Interviewer: The target is an E2 ubiquitin-conjugating enzyme.

Target sequence: MSSTNSTSQSALLLKRQLQDLKRSPVEGFSAGLRGDVEDIYKWEVVVLGPPDTPYEGGVFRATLDFPVDYPQRPPKMRFTSKIWHPNIDINGNVCISILHEPGDDRYGYEKPEERWLPVHTVETILLSVISMLADPNYESPANVDAAKMLRENYPAFKKKVAECVRRTQEEI

Starting minibinder: MRERVLFGYAELPDATPALREAADRLNAVLERILVGGDLSPEVRAELVRALQEMQRARKERARRRRRAQ

Predicted complex (target, then binder):
């Protein structure tokens, strides 16, 4: 069952979830399909930095790449704008438990109920990303340097994030 | 087809007039940049102003929500 994005169960679900976002938006996010082709598995989101966080004022771009068996497996989310955050690695990959498959040995320390479940939607993913930006997880950072800076030198952490914020406005 | 869900702040039930106006302005300028490819200094200045207005409106809404709790 080859799919160009219109006939598979996953594609229909993703089209529905895109329409659901239009009717019930997630605060701080804009979403769309990436590129000129209509590939429902490849989304781009724009994220506004939450108020009262160091990210405030930022207009960050990120991608969501969905697997063909969505929602059985989670999408991969990657920031394409430069961002300094303990749970986002140096390549921009978002590393939070909701996006990790149960049974993935790399994350065996996470509780299974915190990992990906097929009941999750694009909406729940985006809400978790807002939470991540407002409340970083120090315990298992994807960016050890950012986590260390946040704990030990908050003024330096804020300066690094502020530069990222400035760059989003200049380089969008 | 370029299907995009805009920032839906204007659709929030507790949206203030300032939030609605800021969101409309931000969505319009981002569409010119991201879809229209307009990277002129004028459009970028408009983006910065729209983001500043959005920041102010979002902070005011957050303060109201905290007081209501």
């Amino acid at each position: 069952m080859s799919s160009t994005n219109s006939t598979s169960q996953s594609a229909l679900l993703l089209k529905r979830q895109l329409q659901d976002l239009k009717r019930s938006p997630v605060e701080g996010f804009s979403a769309g399909l990436r590129g000129d082709v209509e590939d429902i598995y490849k989304w781009e989101v724009v994220v506004l930095g939450p108020p009262d966080t160091p990210y405030e004022g930022g207009v960050f771009r990120a991608t969501l790449d969905f697997p063909v068996d969505y929602p059985q497996r989670p999408p991969k989310m990657r920031f394409t704008s430069k961002i300094w955050h303990p749970n986002i690695d140096i390549n921009g990959n978002v590393c939070i438990s909701i996006l990790h498959e149960p049974g993935d040995d790399r994350y065996g320390y996470e509780k299974p109920e915190e990992r990906w479940l097929p009941v999750h939607t694009v909406e729940t993913i985006l809400l978790s990303v807002i939470s991540m930006l407002a409340d970083p997880n120090y315990e298992s950072p994807a960016n050890v340097d950012a986590a260390k800076m946040l704990r030990e030198n908050y003024p330096a952490f804020k300066k690094k994030v502020a530069e990222c914020v400035r760059r989003t406005q200049e380089e969008i | 087809m370029r299907e995009r869900v805009l920032f839906g702040y204007a659709e929030l039930p507790d949206a203030t007039p300032a939030l609605r106006e800021a969101a409309d302005r931000l969505n319009a300028v981002l569409e010119r940049i991201l879809v229209g490819g307009d990277l002129s200094p004028e459009v970028r200045a408009e983006l910065v102003r729209a983001l500043q207005e959005m920041q102010r409106a979002r902070k005011e809404r957050a303060r109201r929500r905290r007081r209501a709790q």

All structures and binding effects here are computational predictions, not experimental measurements.

The first candidate carries Glu3→Asp and Leu6→Asp. Binder Glu3 rests against target Leu18, while Leu6 grazes target Phe29 and Ser30. Would it be a stronger or weaker binder?

Designer: Far weaker, the prediction suggests. No reliable pose emerges, so contacts cannot show which replacement is responsible. The starting design remains the parent sequence.

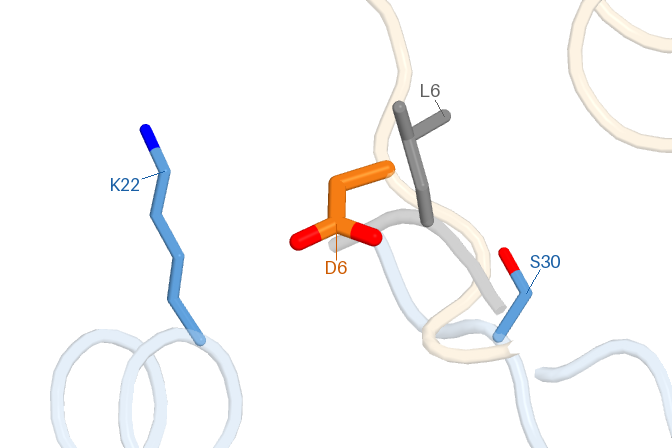
Binder Leu6→Asp near target Lys22 and Ser30, with the old side chain gray, the new one orange and target residues blue. In every panel, a dashed line is a polar contact in that particular model; the text goes by what most predictions agree on, which may be fewer bonds.

Interviewer: Does Glu3→Ile with Leu34→Ala raise, lower or preserve binding? Glu3 meets target Leu18, and Leu34, in the binder's first helix, meets target Ile172.

Designer: It sharply lowers predicted binding, leaving no dependable pose. Alanine may be too short to cover Ile172, though losing the glutamate could also matter.

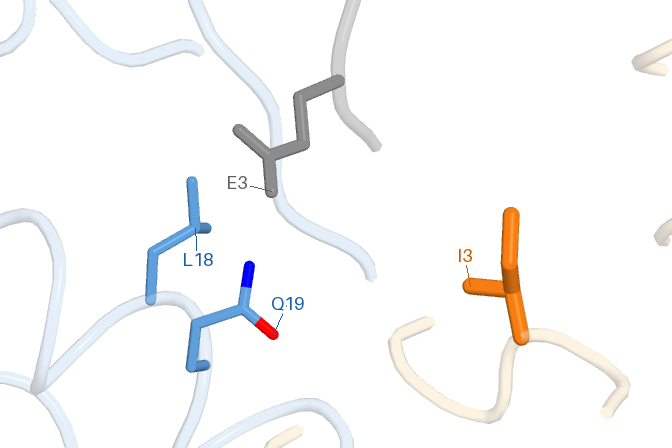
Binder Glu3→Ile with target Leu18 and Gln19.

Interviewer: In the second helix, binder Lys59 forms a salt bridge with target Glu56, and Arg64 has no lasting contact. Do Lys59→Arg and Arg64→Leu give better affinity than the parent sequence has?

Designer: No, predicted affinity is about equal, and neither is kept. Arg59 pairs with both target Asp52 and Glu56, while binder Val5 trades packing against target Leu18 for Ala31. The extra salt bridge may add little because water competes for those charges.

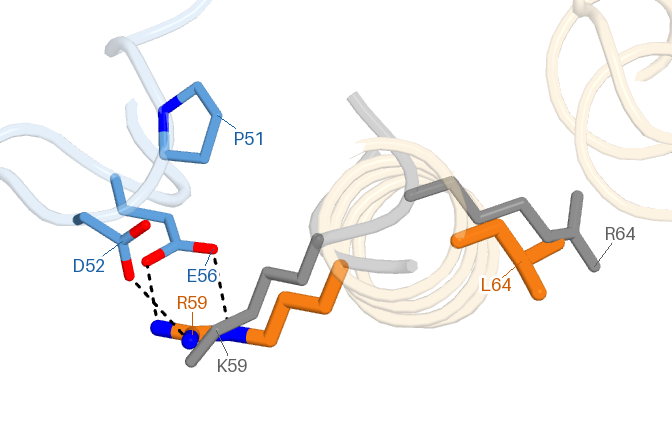
Binder Lys59→Arg and Arg64→Leu with target Pro51, Asp52 and Glu56.

Interviewer: Binder Met1 brushes target Glu38, and Met54, in the second helix, brushes target Leu48. With Met1→Phe and Met54→Gln, would the complex be more or less stable?

Designer: Much less stable in the model, with no trustworthy pose. Such faint original contacts do not explain a loss this large.

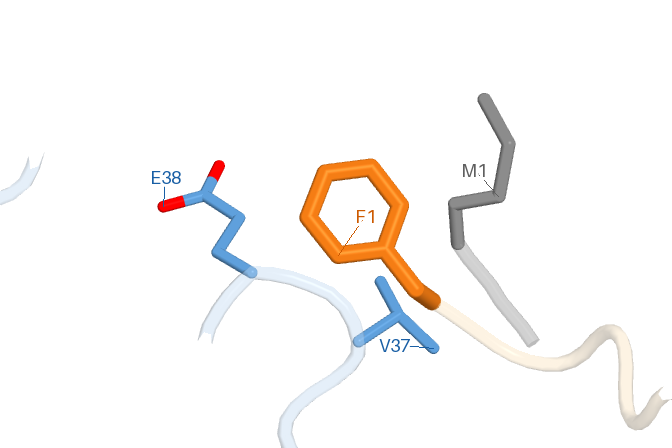
Binder Met1→Phe with target Val37 and Glu38.

Interviewer: In the binder's opening loop, Leu6 grazes target Phe29 and Ser30, and Leu12 grazes target Glu27. True or false: Leu6→Asp with Leu12→Ala would favor binding.

Designer: True, as predicted, and this becomes the parent sequence. Asp6 lies against target Pro25 and makes a backbone hydrogen bond to Ser30, while Ala12 still only grazes Glu27. Binder Phe7 gains a backbone bond with target Gly28, and binder Leu30 reaches target Val59, although binder Arg4 loses its bonds to target Ser30 and Glu44.

The loop may sit better along the target's strand, but neither replacement can take sole credit. Since Asp6 is tolerated here, Glu3→Asp becomes the likelier culprit in the first candidate.

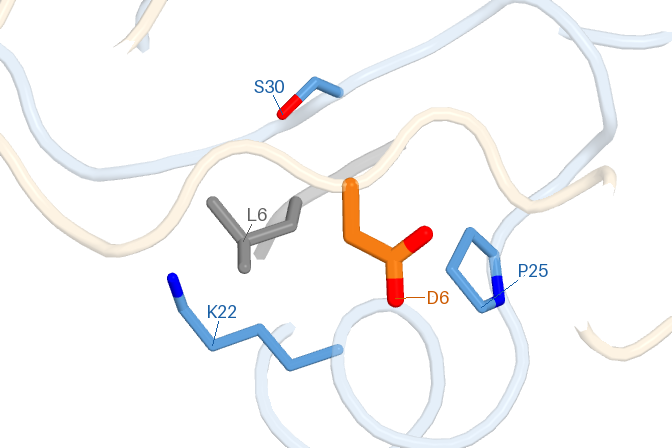
Binder Leu6→Asp with target Lys22, Pro25 and Ser30.

Interviewer: Besides its backbone bond, binder Phe7 nestles against target Gly28, Phe29, Ser30, Val46 and Leu48. Leu26, in the first helix, also meets Leu48. What's the effect of Phe7→Leu with Leu26→Ile?

Designer: Negative, and strongly so in the prediction. No convincing pose remains. Both replacements stay hydrophobic, so reshaping two neighbors of target Leu48 at once may spoil the fit.

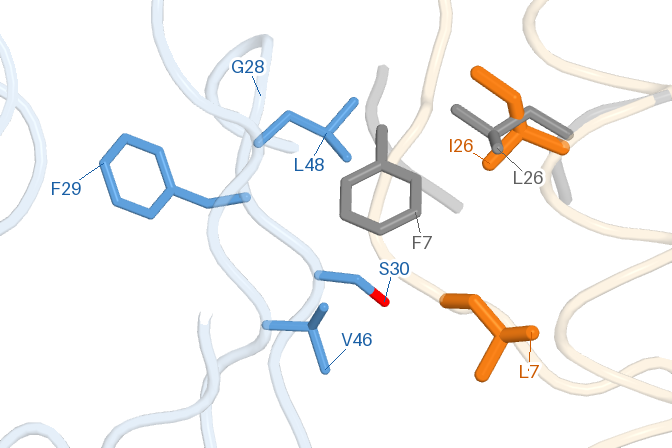
Binder Phe7→Leu and Leu26→Ile with target Gly28, Phe29, Ser30, Val46 and Leu48.

Interviewer: Would Asp6→Ser with Leu34→Glu make a stronger or weaker candidate? Asp6 engages target Pro25 and Ser30, and Leu34 covers target Ile172.

Designer: Far weaker, it seems from the model, which cannot place it reliably. A charge beside nonpolar Ile172 is plausibly costly, though the serine's share is unknown.

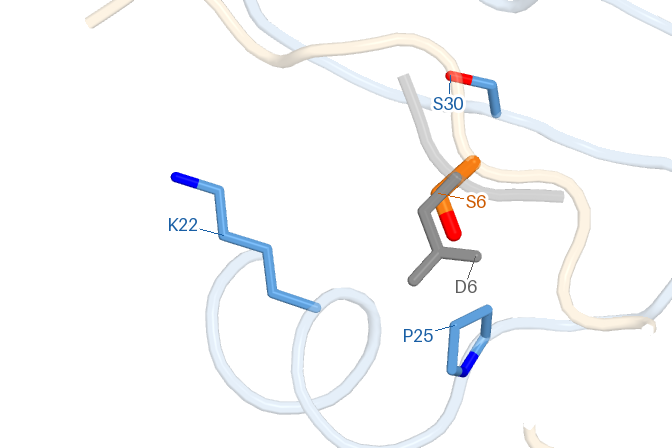
Binder Asp6→Ser with target Lys22, Pro25 and Ser30.

Interviewer: Binder Arg2 has no steady partner, and Val48, in the second helix, skims target Gln169. Do Arg2→Gly and Val48→Gln raise, lower or preserve binding?

Designer: They lower computed binding. Gly2 skims target Lys22, and Gln48 skims Gln169. Binder Arg4 recovers its bonds to target Ser30 and Glu44, but Asp6 loses Pro25 and Ser30. Glycine's flexibility may let the loop shift.

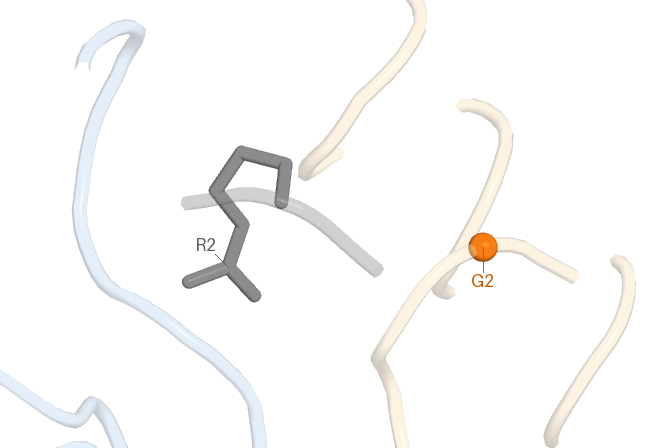
Binder Arg2→Gly, with no target residue near enough to draw.

Interviewer: Does Asp6→Leu with Leu34→Ala improve affinity over the parent sequence? The contacts involved are again Asp6 with target Pro25 and Ser30, and Leu34 with target Ile172.

Designer: No, expected affinity is far poorer, and the pose is uncertain. This fits a need for nonpolar bulk at binder position 34, but removing Asp6 may contribute.

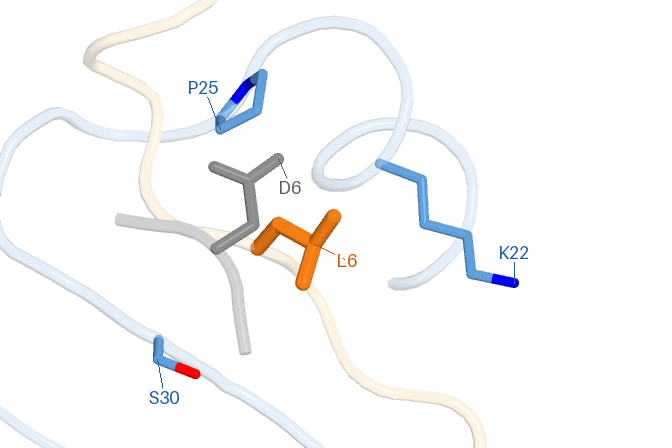
Binder Asp6→Leu with target Lys22, Pro25 and Ser30.

Interviewer: Suppose Asp6→Leu, at that same Pro25 and Ser30 contact, comes with Arg2→Pro, replacing the unpartnered arginine. Is the complex more or less stable?

Designer: Less stable, by prediction. Pro2 brushes target Glu38, and Leu6 only skims target Pro25, Phe29 and Ser30. Binder Phe7 loses its backbone bond and Leu30 its packing, both of which arrived with Asp6, suggesting that aspartate helps position the loop. The steeper drop in the previous candidate also implicates Leu34→Ala.

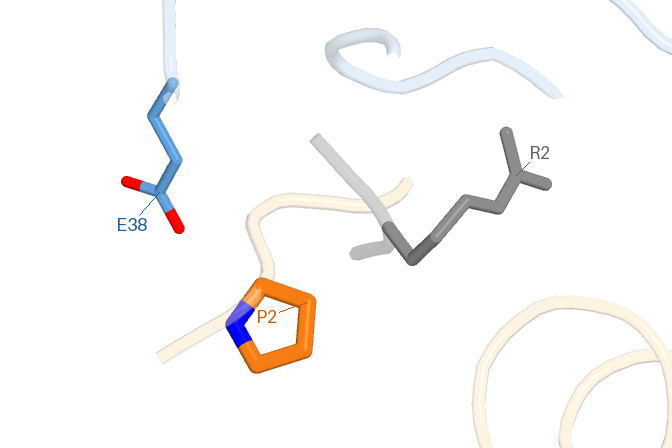
Binder Arg2→Pro with target Glu38.

Interviewer: True or false: Arg2→Pro with Gln55→Leu would favor binding. Arg2 lacks a steady contact, while Gln55, in the second helix, leans on target Glu56.

Designer: False; it is predicted to disfavor binding greatly. The binder adopts a different pose, with Pro2 against target Glu113 and Leu55 against target Ile130 and Ser131. Leucine may suit the acidic Glu56 less well than glutamine does, though its effect is not isolated.

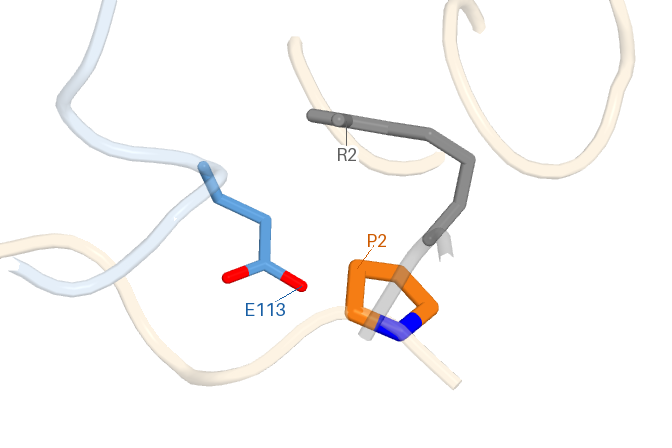
Binder Arg2→Pro with target Glu113.

Interviewer: What's the effect of Phe7→Tyr with Leu34→Ser? Phe7 spans the target patch around Gly28, Val46 and Leu48, and Leu34 meets target Ile172.

Designer: Negative, with a large predicted loss and no credible pose. Each replacement brings a hydroxyl to a largely nonpolar contact, so either could be responsible.

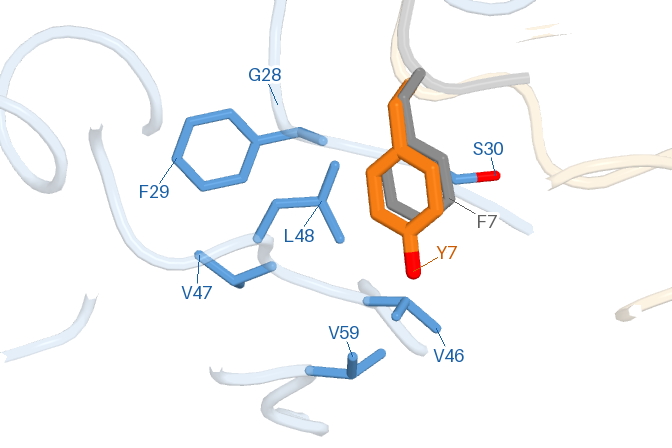
Binder Phe7→Tyr with target residues including Gly28, Val46, Leu48 and Val59.

Interviewer: Binder Glu3 now forms a salt bridge with target Lys22, and Leu51, in the second helix, presses against target Val59 and Gln169. Would Glu3→Asp with Leu51→Tyr bind more strongly or more weakly?

Designer: Far more weakly, the model suggests, without a settled pose. Aspartate may fall short of the lysine, or tyrosine may crowd the site that leucine fills.

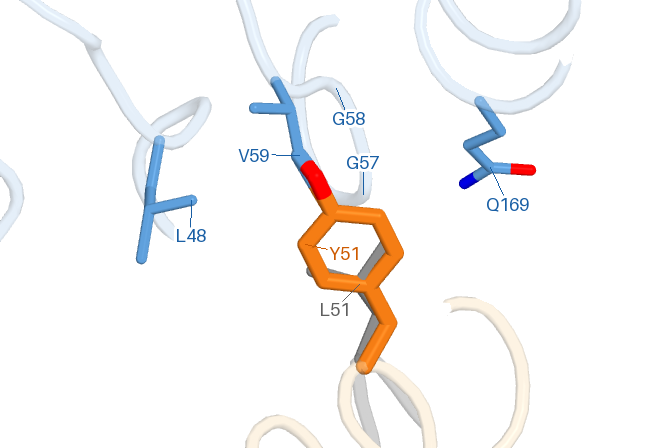
Binder Leu51→Tyr with target residues including Leu48, Val59 and Gln169.

Interviewer: Do Phe7→Lys and Gln55→Met raise, lower or preserve binding? Phe7 covers the target's Val46 and Leu48 patch, and Gln55 touches target Glu56.

Designer: They lower predicted binding severely. The binder docks differently, with Lys7 grazing target Lys111 and Met55 against target Ile130. The original hydrophobic patch probably accommodates a charge poorly, though methionine may contribute too.

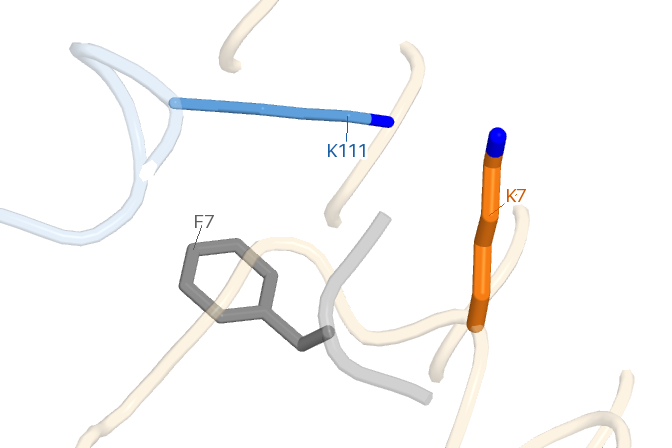
Binder Phe7→Lys with target Lys111.

Interviewer: In the opening loop, Met1 now rests on target Leu33, and Tyr9 on target Glu27 and Gly28. Do Met1→Leu and Tyr9→Asn give better affinity?

Designer: No, modelled affinity is much poorer, with no reliable placement. Asparagine may fail to replace the ring's broad surface, but the leucine cannot be cleared.

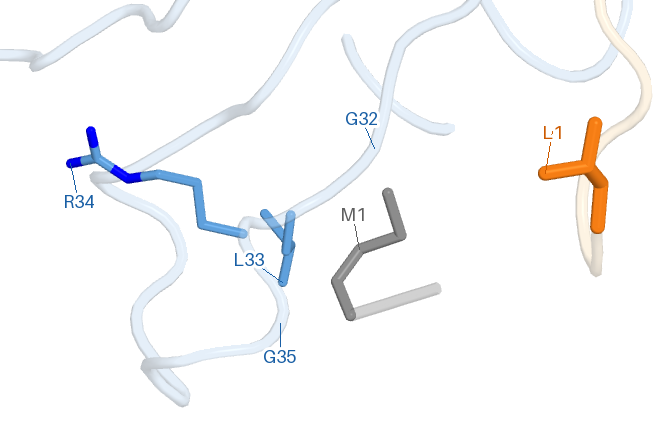
Binder Met1→Leu with target Gly32, Leu33, Arg34 and Gly35.

Interviewer: With Val5→Ile and Phe7→Val, would the complex be more or less stable? Val5 now just brushes target Ser30. Phe7 bonds to target Gly28 and also contacts Phe29, Ser30, Val46 and Leu48.

Designer: More stable, by prediction, and both replacements are kept. Ile5 still brushes Ser30. Val7 retains the Gly28 backbone bond but packs only against Leu48. Binder Glu11 and Arg58 gain contacts with target Pro25 and Pro51, respectively, while binder Tyr9, Leu30 and Arg58 lose those with target Gly28, Val59 and Gly49.

Beta-branched valine favors an extended backbone, which may support pairing with the target and offset the lost ring. That is an inference, since neither replacement appears alone.

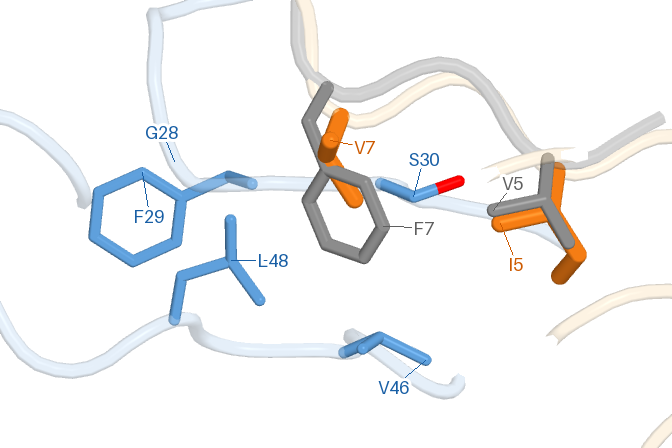
Binder Phe7→Val and Val5→Ile with target Gly28, Phe29, Ser30, Val46 and Leu48.

Interviewer: Which design is best overall?

Designer: This last candidate, which carries Val5→Ile, Leu6→Asp, Phe7→Val and Leu12→Ala. It is predicted to bind far better than the start, with a confidently modelled interface.

Final sequence: MRERIDVGYAEAPDATPALREAADRLNAVLERILVGGDLSPEVRAELVRALQEMQRARKERARRRRRAQ

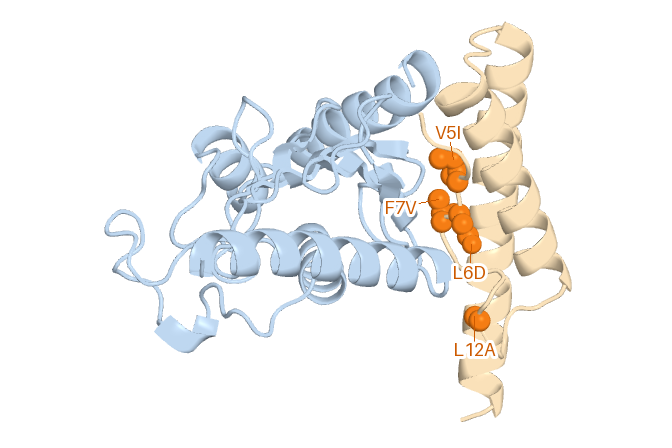
The final complex, with the target pale blue, the binder pale orange and side chains differing from the start as orange spheres.

Interviewer: What does this target want from a binder?

Designer: The predictions favor a loop that hydrogen-bonds through its backbone, with binder Met1, Asp6 and Val7 meeting target Gly35, Ser30 and Gly28. Aspartate suits position 6, and position 7 appears to need a nonpolar side chain, though not necessarily a ring.

They also favor aliphatic packing from the helices: Leu26 on target Leu48, Ile33 and Leu34 on target Ile172, and Leu51 on target Val59 and Gln169. Around these, binder Tyr9 and Arg61 meet target Glu27, binder Gln55 and Arg58 meet target Glu56, and binder Arg44 bonds to the target's C-terminal backbone.

They disfavor small or polar residues at binder position 34, lysine or tyrosine at 7, tyrosine at 51, nonpolar residues at 55, and replacing Glu3 or Tyr9. Each caution rests on paired replacements, with Leu34 the most consistently implicated.